# Side-chain swaps in a nanobody against a C2 domain-containing protein

The target is a C2 domain-containing protein from Poales, possibly a single domain of it.

Target sequence: MAQCNLGVEVVGAHDLMPKDRHGSACVCVELQFDGQKFRTSVKEKDLNPVWNEHFYFAISDLSDLPNMHLEACIYNVNKELHTRSFLGKVRIIGTSFVPRSEAVMMHYPLEKRGWFSRVKGELGMKVFLTDDP

Starting nanobody, numbered sequentially rather than by an antibody scheme: EVQLLESGGGLVQPGGSLRLSCAASGRTSSIEVMAWFRQAPGKERELVSEIDDDGTTGYADSVKGRFTISRDNSKNTLYLQMNSLKPEDTAVYYCNAKVRELVRTPPYWGQGTLVTVSS

Here is the predicted structure of the unmutated complex.
Amino acid sequence: MAQCNLGVEVVGAHDLMPKDRHGSACVCVELQFDGQKFRTSVKEKDLNPVWNEHFYFAISDLSDLPNMHLEACIYNVNKELHTRSFLGKVRIIGTSFVPRSEAVMMHYPLEKRGWFSRVKGELGMKVFLTDDP
Amino acid sequence: EVQLLESGGGLVQPGGSLRLSCAASGRTSSIEVMAWFRQAPGKERELVSEIDDDGTTGYADSVKGRFTISRDNSKNTLYLQMNSLKPEDTAVYYCNAKVRELVRTPPYWGQGTLVTVSS
């Protein structure tokens, strides 16, 4: 039995909340799954960024997928101050992962994390199980 | 699991100040938001202030300008500096933590610390 991986294509985002003084944001996506973390490149001054970047996570125990989730967080990055601010997140439960042949690009509404924060837009991703990167 | 322990409550006169602390322990790296809530006698628990792991803060209108939330990441400790206290601030104050992972449905709560503002 080949080991299984979770593949994630971070396609892009749409209609993000402006965070800089020029009505824009410099954005990246941070992915977390099964104790692993990856981050996209930063797209400068773009509220509708396109990444088309691929990431592959090892799955330590396939039988435990119902207790796992993929988390994708979008951040505005301020390189001058070495800070970031939250733009929204998506959580996808492990029971929803499908084989690569069945996966399609989906648009996920961004969710807030605190009670006071404001969030706009959506994240486009293709998420799938694969035995080969 | 995350454990939260509040301290710093007490009796204070109107116009006085108190600083509440909340020590977090356990799987603290999973915390994405920490907050203070309060519950006055006979009332529902209400949100007072929040801070996320990037340092962005929020406040209820009733405490803006008087209360300041902060945290010390090296000590995993959340603070609430309460100035210009009023009798209506009398309540049990609770520390709250939201985590990134969905291992548990509800957020984590401390047991509370009592603040009494009276002359």

All structures and binding effects here are model predictions, and experiments might show something different.

## Round 1: p.Val33Tyr

Under p.Val33Tyr, predicted binding is far worse. In the starting design, Val33 of the binder's CDR1 rests against the target loop of Arg113, Gly114 and Trp115. With tyrosine, the binder cannot be placed reliably, which suggests that the ring is too large for this spot. The starting design remains the incumbent.

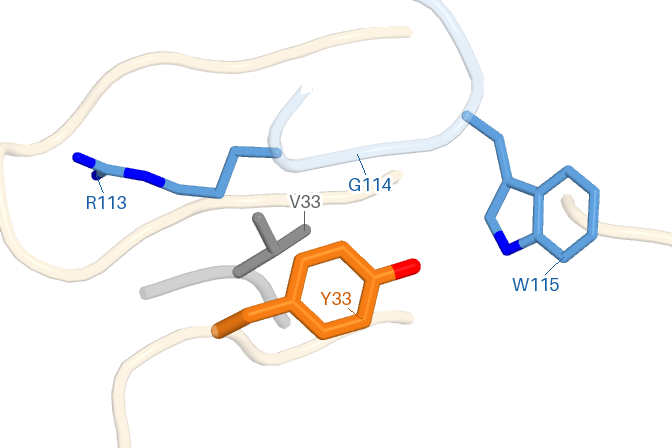
The p.Val33Tyr swap beside target Arg113, Gly114 and Trp115, with the old side chain gray, the new one orange and target residues blue. Throughout, dashed lines are the polar contacts of just the one model drawn; some don't hold up in repeat predictions, and the text doesn't count them.

## Round 2: p.Asp54Trp

In the modelled complex, the p.Asp54Trp variant binds less favorably than the incumbent. Asp54, in CDR2, forms salt bridges with target Arg84 and Arg113. Tryptophan covers more of the target, adding Cys73, Tyr75, Ser85 and Phe86, but the wider contact apparently cannot replace the charge pairing. The swap is dropped.

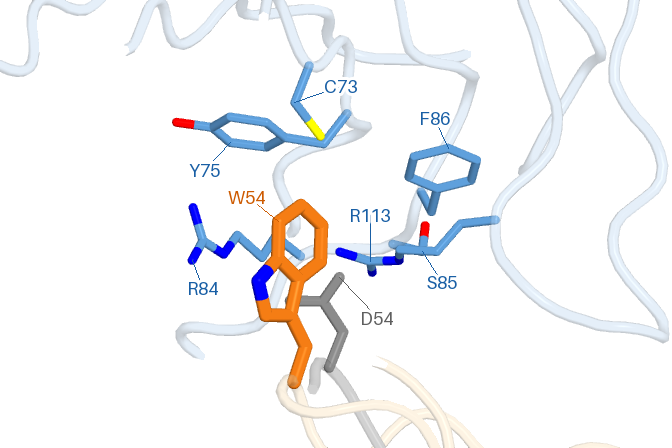
The p.Asp54Trp swap among target Cys73, Tyr75, Arg84, Ser85, Phe86 and Arg113.

## Round 3: p.Asp53Arg, p.Thr56Glu, p.Leu102Gly and p.Arg104Tyr

This round combines p.Asp53Arg, p.Thr56Glu, p.Leu102Gly and p.Arg104Tyr: predicted binding improves. In CDR2, Arg53 lies against target Arg113, giving up the aspartate's salt bridge. Where Thr56 has no lasting contact, Glu56 pairs with target Lys19 and touches Ser85.

In CDR3, Gly102 loses the leucine's packing against target His69, while neighboring binder Val103 settles onto His69 and Ile93. Tyr104 only grazes target Arg91, replacing an arginine with no steady partner. The new salt bridge and the repacked loop are plausible contributors, but no swap is tested alone. All four enter the incumbent.

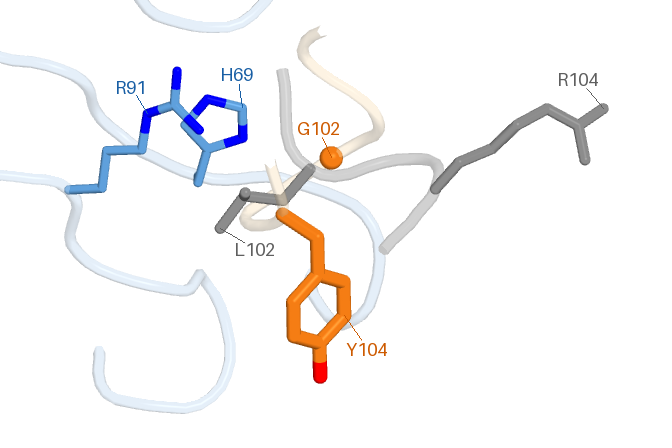
The p.Leu102Gly and p.Arg104Tyr swaps near target His69 and Arg91.

## Round 4: p.Glu50Asp, p.Gly58Leu, p.Asn96Asp and p.Lys98Glu

With p.Glu50Asp, p.Gly58Leu, p.Asn96Asp and p.Lys98Glu in place, predicted binding falls sharply. In the incumbent, binder Glu50, Asn96 and Lys98 all touch target Trp115, and Glu50 and Lys98 also hydrogen-bond to the backbone of its loop. Binder Gly58 just brushes target Phe116. The variant yields no trustworthy arrangement of the complex, perhaps because so much changes around the tryptophan at once. The incumbent stays.

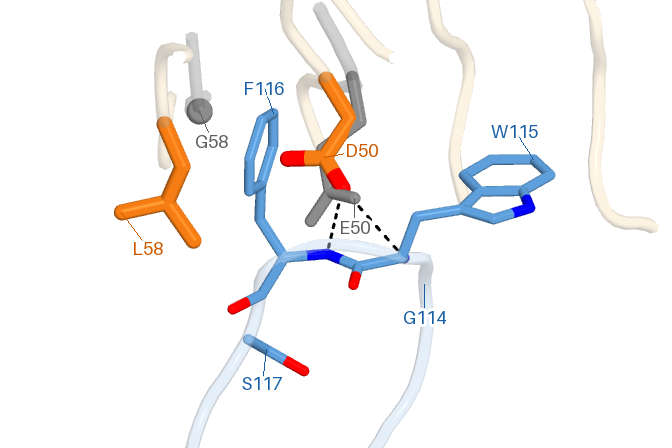
The p.Glu50Asp and p.Gly58Leu swaps beside target Gly114, Trp115, Phe116 and Ser117.

## Round 5: p.Arg100Ser

For predicted binding, p.Arg100Ser is roughly neutral. Arg100, in CDR3, makes a salt bridge with target Glu71 but also presses against the like-charged target Arg91. Ser100 has neither interaction and makes a backbone hydrogen bond to target His69. Losing an attraction and a repulsion together may even out. The incumbent keeps arginine.

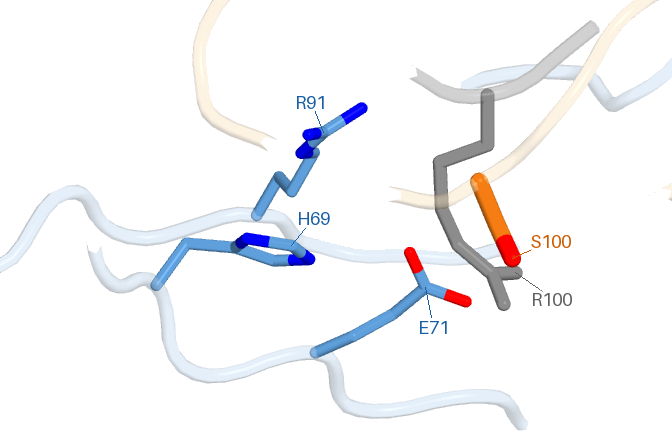
The p.Arg100Ser swap with target His69, Glu71 and Arg91.

## Round 6: p.Tyr59Pro

Taken alone, p.Tyr59Pro is predicted to make the nanobody bind less tightly than the incumbent. Either residue at this CDR2 position only skims target Phe116, so direct contact explains little. Elsewhere, binder Val33 and Ala35 lose their packing against target Trp115, although binder Asn96 gains a hydrogen bond to it. Proline may distort the backbone that supports this pocket. The swap is dropped.

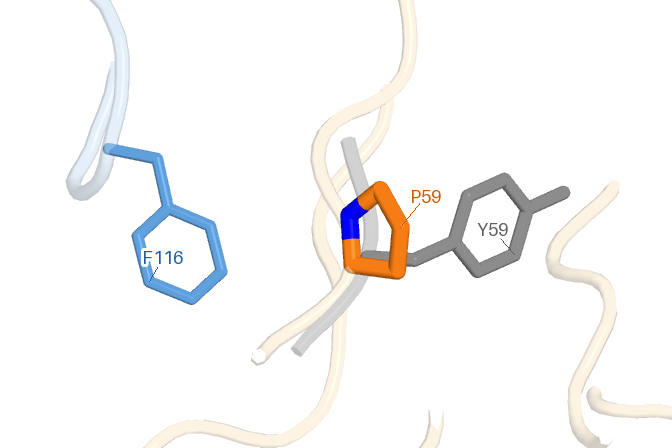
The p.Tyr59Pro swap near target Phe116.

## Round 7: p.Asp52Gly, p.Tyr59Leu, p.Arg100Gln and p.Thr105Tyr

Under p.Asp52Gly, p.Tyr59Leu, p.Arg100Gln and p.Thr105Tyr, computed binding is far worse. In CDR2, Gly52 loses the aspartate's packing and salt bridge with target Arg113, and binder Glu56 leaves target Lys19 and Ser85 to pair with that arginine. Leu59 stays as peripheral as the tyrosine.

In CDR3, Gln100 trades the salt bridge with target Glu71 for a hydrogen bond to His69. Tyr105 reaches further than threonine, hydrogen-bonding to target Glu71 and leaning on Arg91. The loss of Asp52 is a reasonable suspect, though this round cannot isolate it. None of the swaps is kept.

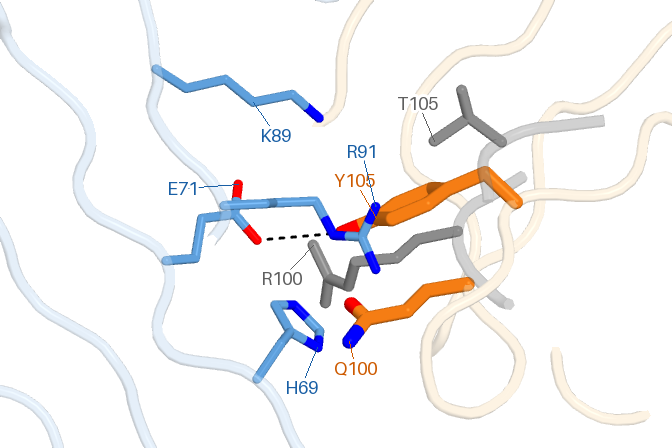
The p.Arg100Gln and p.Thr105Tyr swaps with target His69, Glu71, Lys89 and Arg91.

## Round 8: p.Pro107Gln

In the modelled complex, the p.Pro107Gln variant binds more favorably than the incumbent. Pro107, in CDR3, has no lasting contact, whereas glutamine reaches target Trp115. Binder Thr105 also gains a hydrogen bond to target Arg91. The benefit may come from the new side chain or from freeing the loop of a rigid proline. This variant becomes the incumbent.

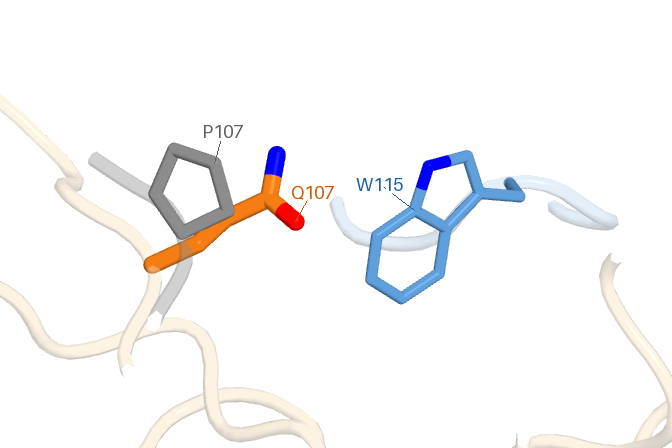
The p.Pro107Gln swap beside target Trp115.

## Round 9: p.Asp52Ala

The swap in this round is p.Asp52Ala: predicted binding worsens. Alanine still touches target Arg113 but cannot form a salt bridge. As in round 7, binder Glu56 turns from target Lys19 to Arg113, and here binder Asp54 also loses target Arg84. Asp52 seems to satisfy Arg113 so that the neighboring acids can keep their own partners. The incumbent is unchanged.

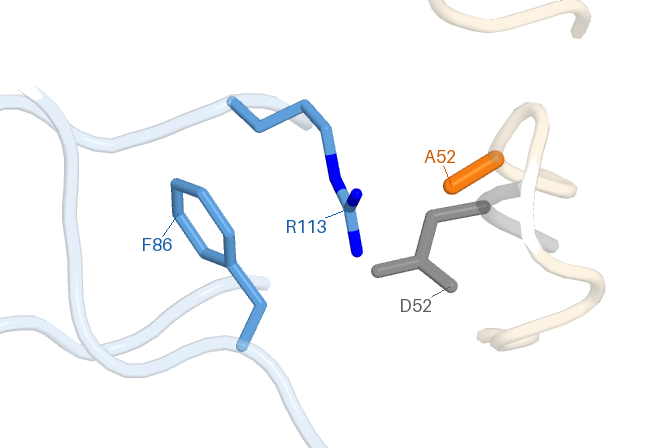
The p.Asp52Ala swap with target Phe86 and Arg113.

## Round 10: p.Tyr59Leu

With p.Tyr59Leu in place, predicted binding stays about level. Leucine, like tyrosine, makes only glancing contact with target Phe116. The ring therefore looks dispensable, which supports a backbone explanation for the proline result in round 6. The incumbent retains Tyr59.

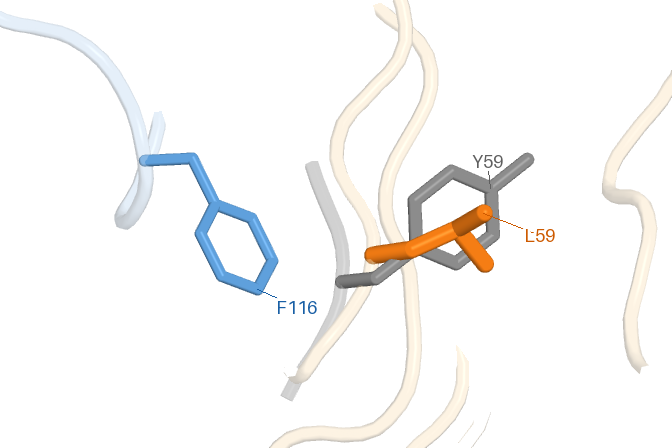
The p.Tyr59Leu swap near target Phe116.

## Round 11: p.Glu50Asp

For predicted binding, p.Glu50Asp is detrimental. Glu50, in CDR2, lies along target Gly114, Trp115 and Phe116 and hydrogen-bonds to the backbone of Trp115 and Phe116. Aspartate keeps those bonds but loses the contact with Gly114. The charge is the same, so the extra methylene of glutamate probably gives the better fit. Glu50 stays.

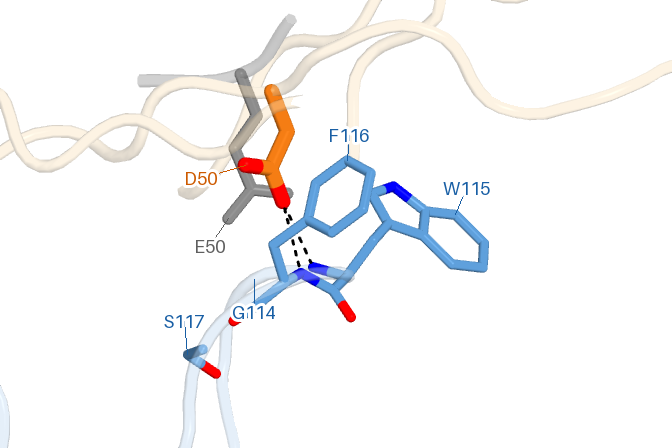
The p.Glu50Asp swap beside target Gly114, Trp115, Phe116 and Ser117.

## Round 12: p.Asp54Tyr

On its own, p.Asp54Tyr is expected to give much weaker binding than the incumbent. Tyrosine hydrogen-bonds to target Tyr75 and Arg84 and lies against them and Arg113, but the salt bridges are gone. As with tryptophan in round 2, a neutral aromatic side chain appears to be a poor substitute for a small acid between arginines. The swap is dropped.

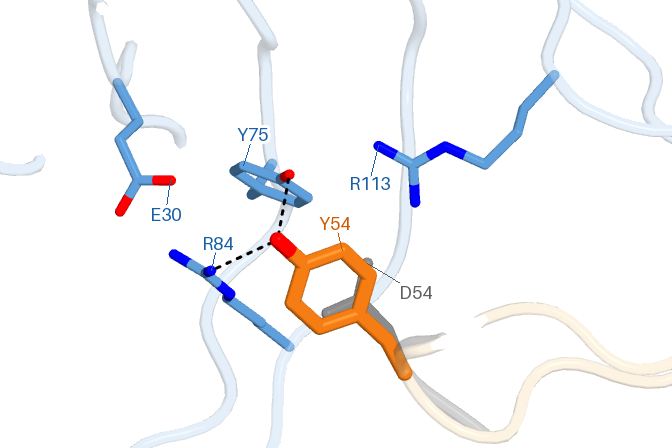
The p.Asp54Tyr swap among target Glu30, Tyr75, Arg84 and Arg113.

## Round 13: p.Glu32Asp, p.Asp52Thr, p.Tyr59Val and p.Gly102Pro

Under p.Glu32Asp, p.Asp52Thr, p.Tyr59Val and p.Gly102Pro, predicted binding is far worse. The shorter Asp32, in CDR1, keeps the salt bridge to target Lys89 and touches Arg113, but no longer pairs with Arg91. Thr52 loses the salt bridge to target Arg113, and binder Glu56 again moves there from target Lys19. Val59 remains marginal, while Pro102 meets target Asn67. The pattern echoes the other replacements of Asp52, though the blame may be shared. The incumbent stays.

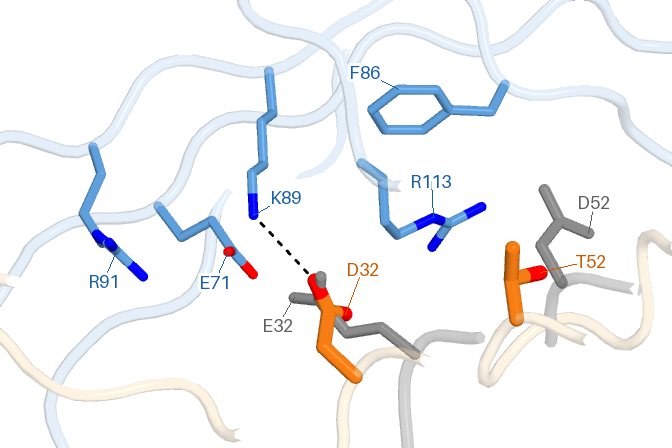
The p.Glu32Asp and p.Asp52Thr swaps with target Glu71, Phe86, Lys89, Arg91 and Arg113.

## Round 14: p.Val33Asn

In the modelled complex, the p.Val33Asn variant binds less favorably than the incumbent. Asparagine hardly engages target Arg113, Gly114 and Trp115, where valine fits closely. Together with round 1, this suggests that the position needs a side chain that is both compact and nonpolar. Val33 is retained.

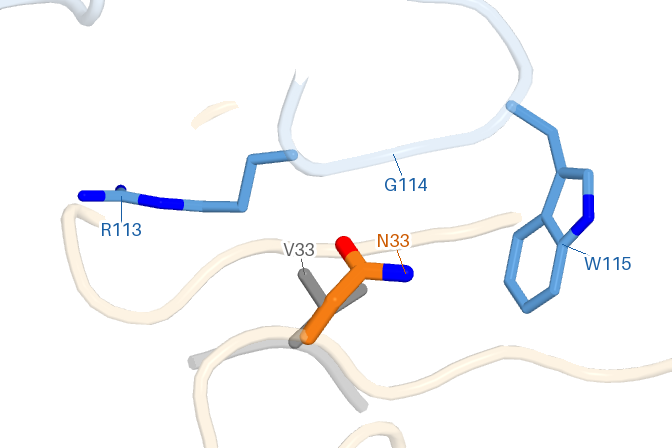
The p.Val33Asn swap beside target Arg113, Gly114 and Trp115.

## Round 15: p.Arg100Ser

This round returns to p.Arg100Ser, now alongside Gln107: predicted binding improves. In this incumbent, Arg100 still crowds target Arg91 but lacks the salt bridge to Glu71 seen in round 5, so removing it plausibly relieves repulsion at little cost. Serine itself scarcely contacts the target. The backbones of binder Gly102 and Tyr104 gain hydrogen bonds to Arg91, while binder Glu32 loses its salt bridge to it. The swap enters the incumbent, showing that a neutral change can be worth retesting once its surroundings differ.

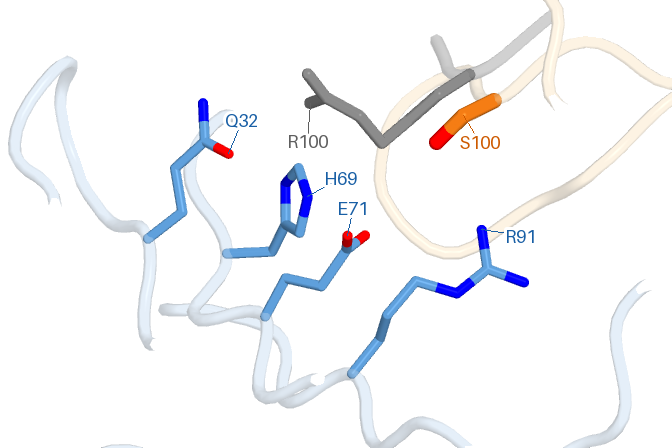
The p.Arg100Ser swap with target Gln32, His69, Glu71 and Arg91.

## Round 16: p.Ala35Gln

With p.Ala35Gln in place, predicted binding falls. Ala35, in CDR1, sits against target Trp115, which glutamine only grazes. Binder Val33 and framework Phe37 lose their packing on that tryptophan too, suggesting that the longer side chain displaces it from its pocket. The swap is dropped.

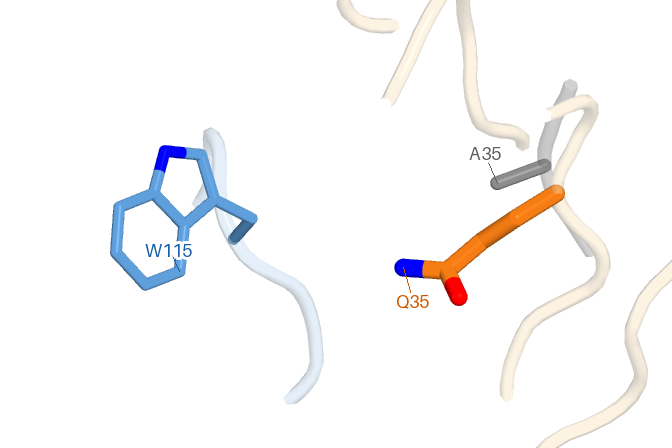
The p.Ala35Gln swap beside target Trp115.

## Round 17: p.Glu56Asp, p.Gly58Glu, p.Thr105Ser and p.Gln107His

For predicted binding, the combination of p.Glu56Asp, p.Gly58Glu, p.Thr105Ser and p.Gln107His is detrimental. Asp56 loses the glutamate's salt bridge to target Lys19, its packing against Ser85 and its hydrogen bond to the Phe86 backbone. Glu58 gains contact with target Phe116, and Ser105 preserves the hydrogen bond to target Arg91.

His107 presses on target Trp115, which Gln107 only brushes in this incumbent, but binder Val33, Ala35 and Lys98 lose their packing there. Either the shorter acid or the disturbed pocket could account for the decline. The incumbent stays.

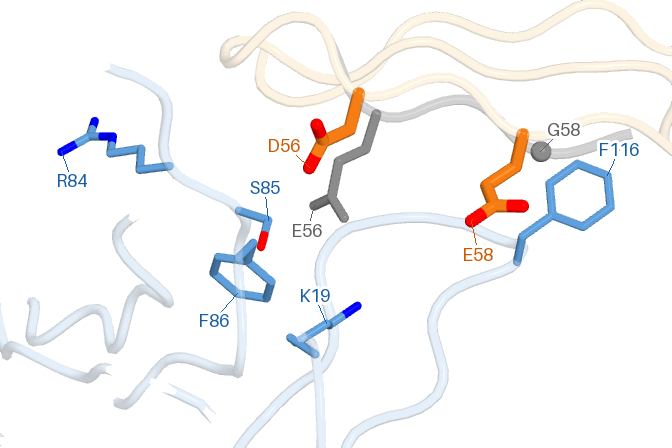
The p.Glu56Asp and p.Gly58Glu swaps with target Lys19, Arg84, Ser85, Phe86 and Phe116.

## The resulting design

The best design is the incumbent from round 15, carrying p.Asp53Arg, p.Thr56Glu, p.Arg100Ser, p.Leu102Gly, p.Arg104Tyr and p.Pro107Gln. It is predicted to bind far better than the starting nanobody, and its interface is modelled with confidence.

Final sequence: EVQLLESGGGLVQPGGSLRLSCAASGRTSSIEVMAWFRQAPGKERELVSEIDRDGETGYADSVKGRFTISRDNSKNTLYLQMNSLKPEDTAVYYCNAKVSEGVYTPQYWGQGTLVTVSS

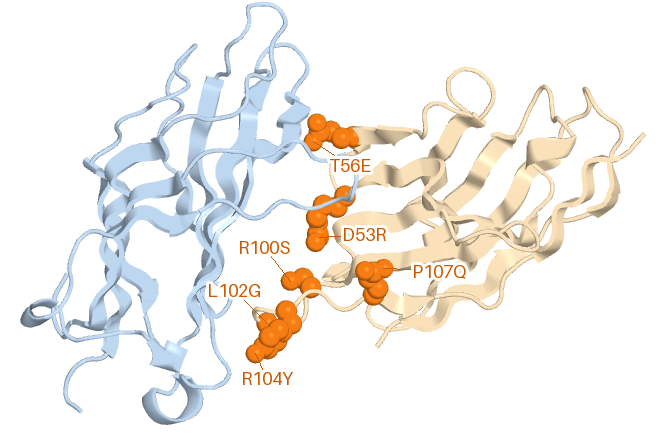
The whole final complex, with the target pale blue, the binder pale orange and the side chains that differ from the start as orange spheres.

## What this target wants from a binder

The predictions favor a snug pocket for target Trp115 and its loop, built from binder Val33, Ala35, Phe37, Leu47, Glu50, Asn96 and Lys98. Position 33 does best compact and nonpolar, position 35 small, and position 50 with the full reach of glutamate.

The target's basic residues call for acids. Binder Asp52 pairs with target Arg113, Asp54 with Arg84 and Arg113, Glu56 with Lys19, and Glu32 with Lys89. The evidence is firmest for positions 52 and 54, where single swaps isolate the effect.

Near target Arg91, the predictions favor neutral hydrogen-bond partners, supplied by binder Thr105 and the backbones of Gly102 and Tyr104, with Val103 against target His69 and Ile93. Glutamine is preferred to proline at binder position 107, and with it in place, serine is preferred to arginine at 100.

The changes to avoid, by these predictions, are bulky or polar side chains at binder positions 33 and 35, a shorter acid at 50, loss of the charge at 52, aromatic rings at 54, and proline at 59, a position that tolerates leucine.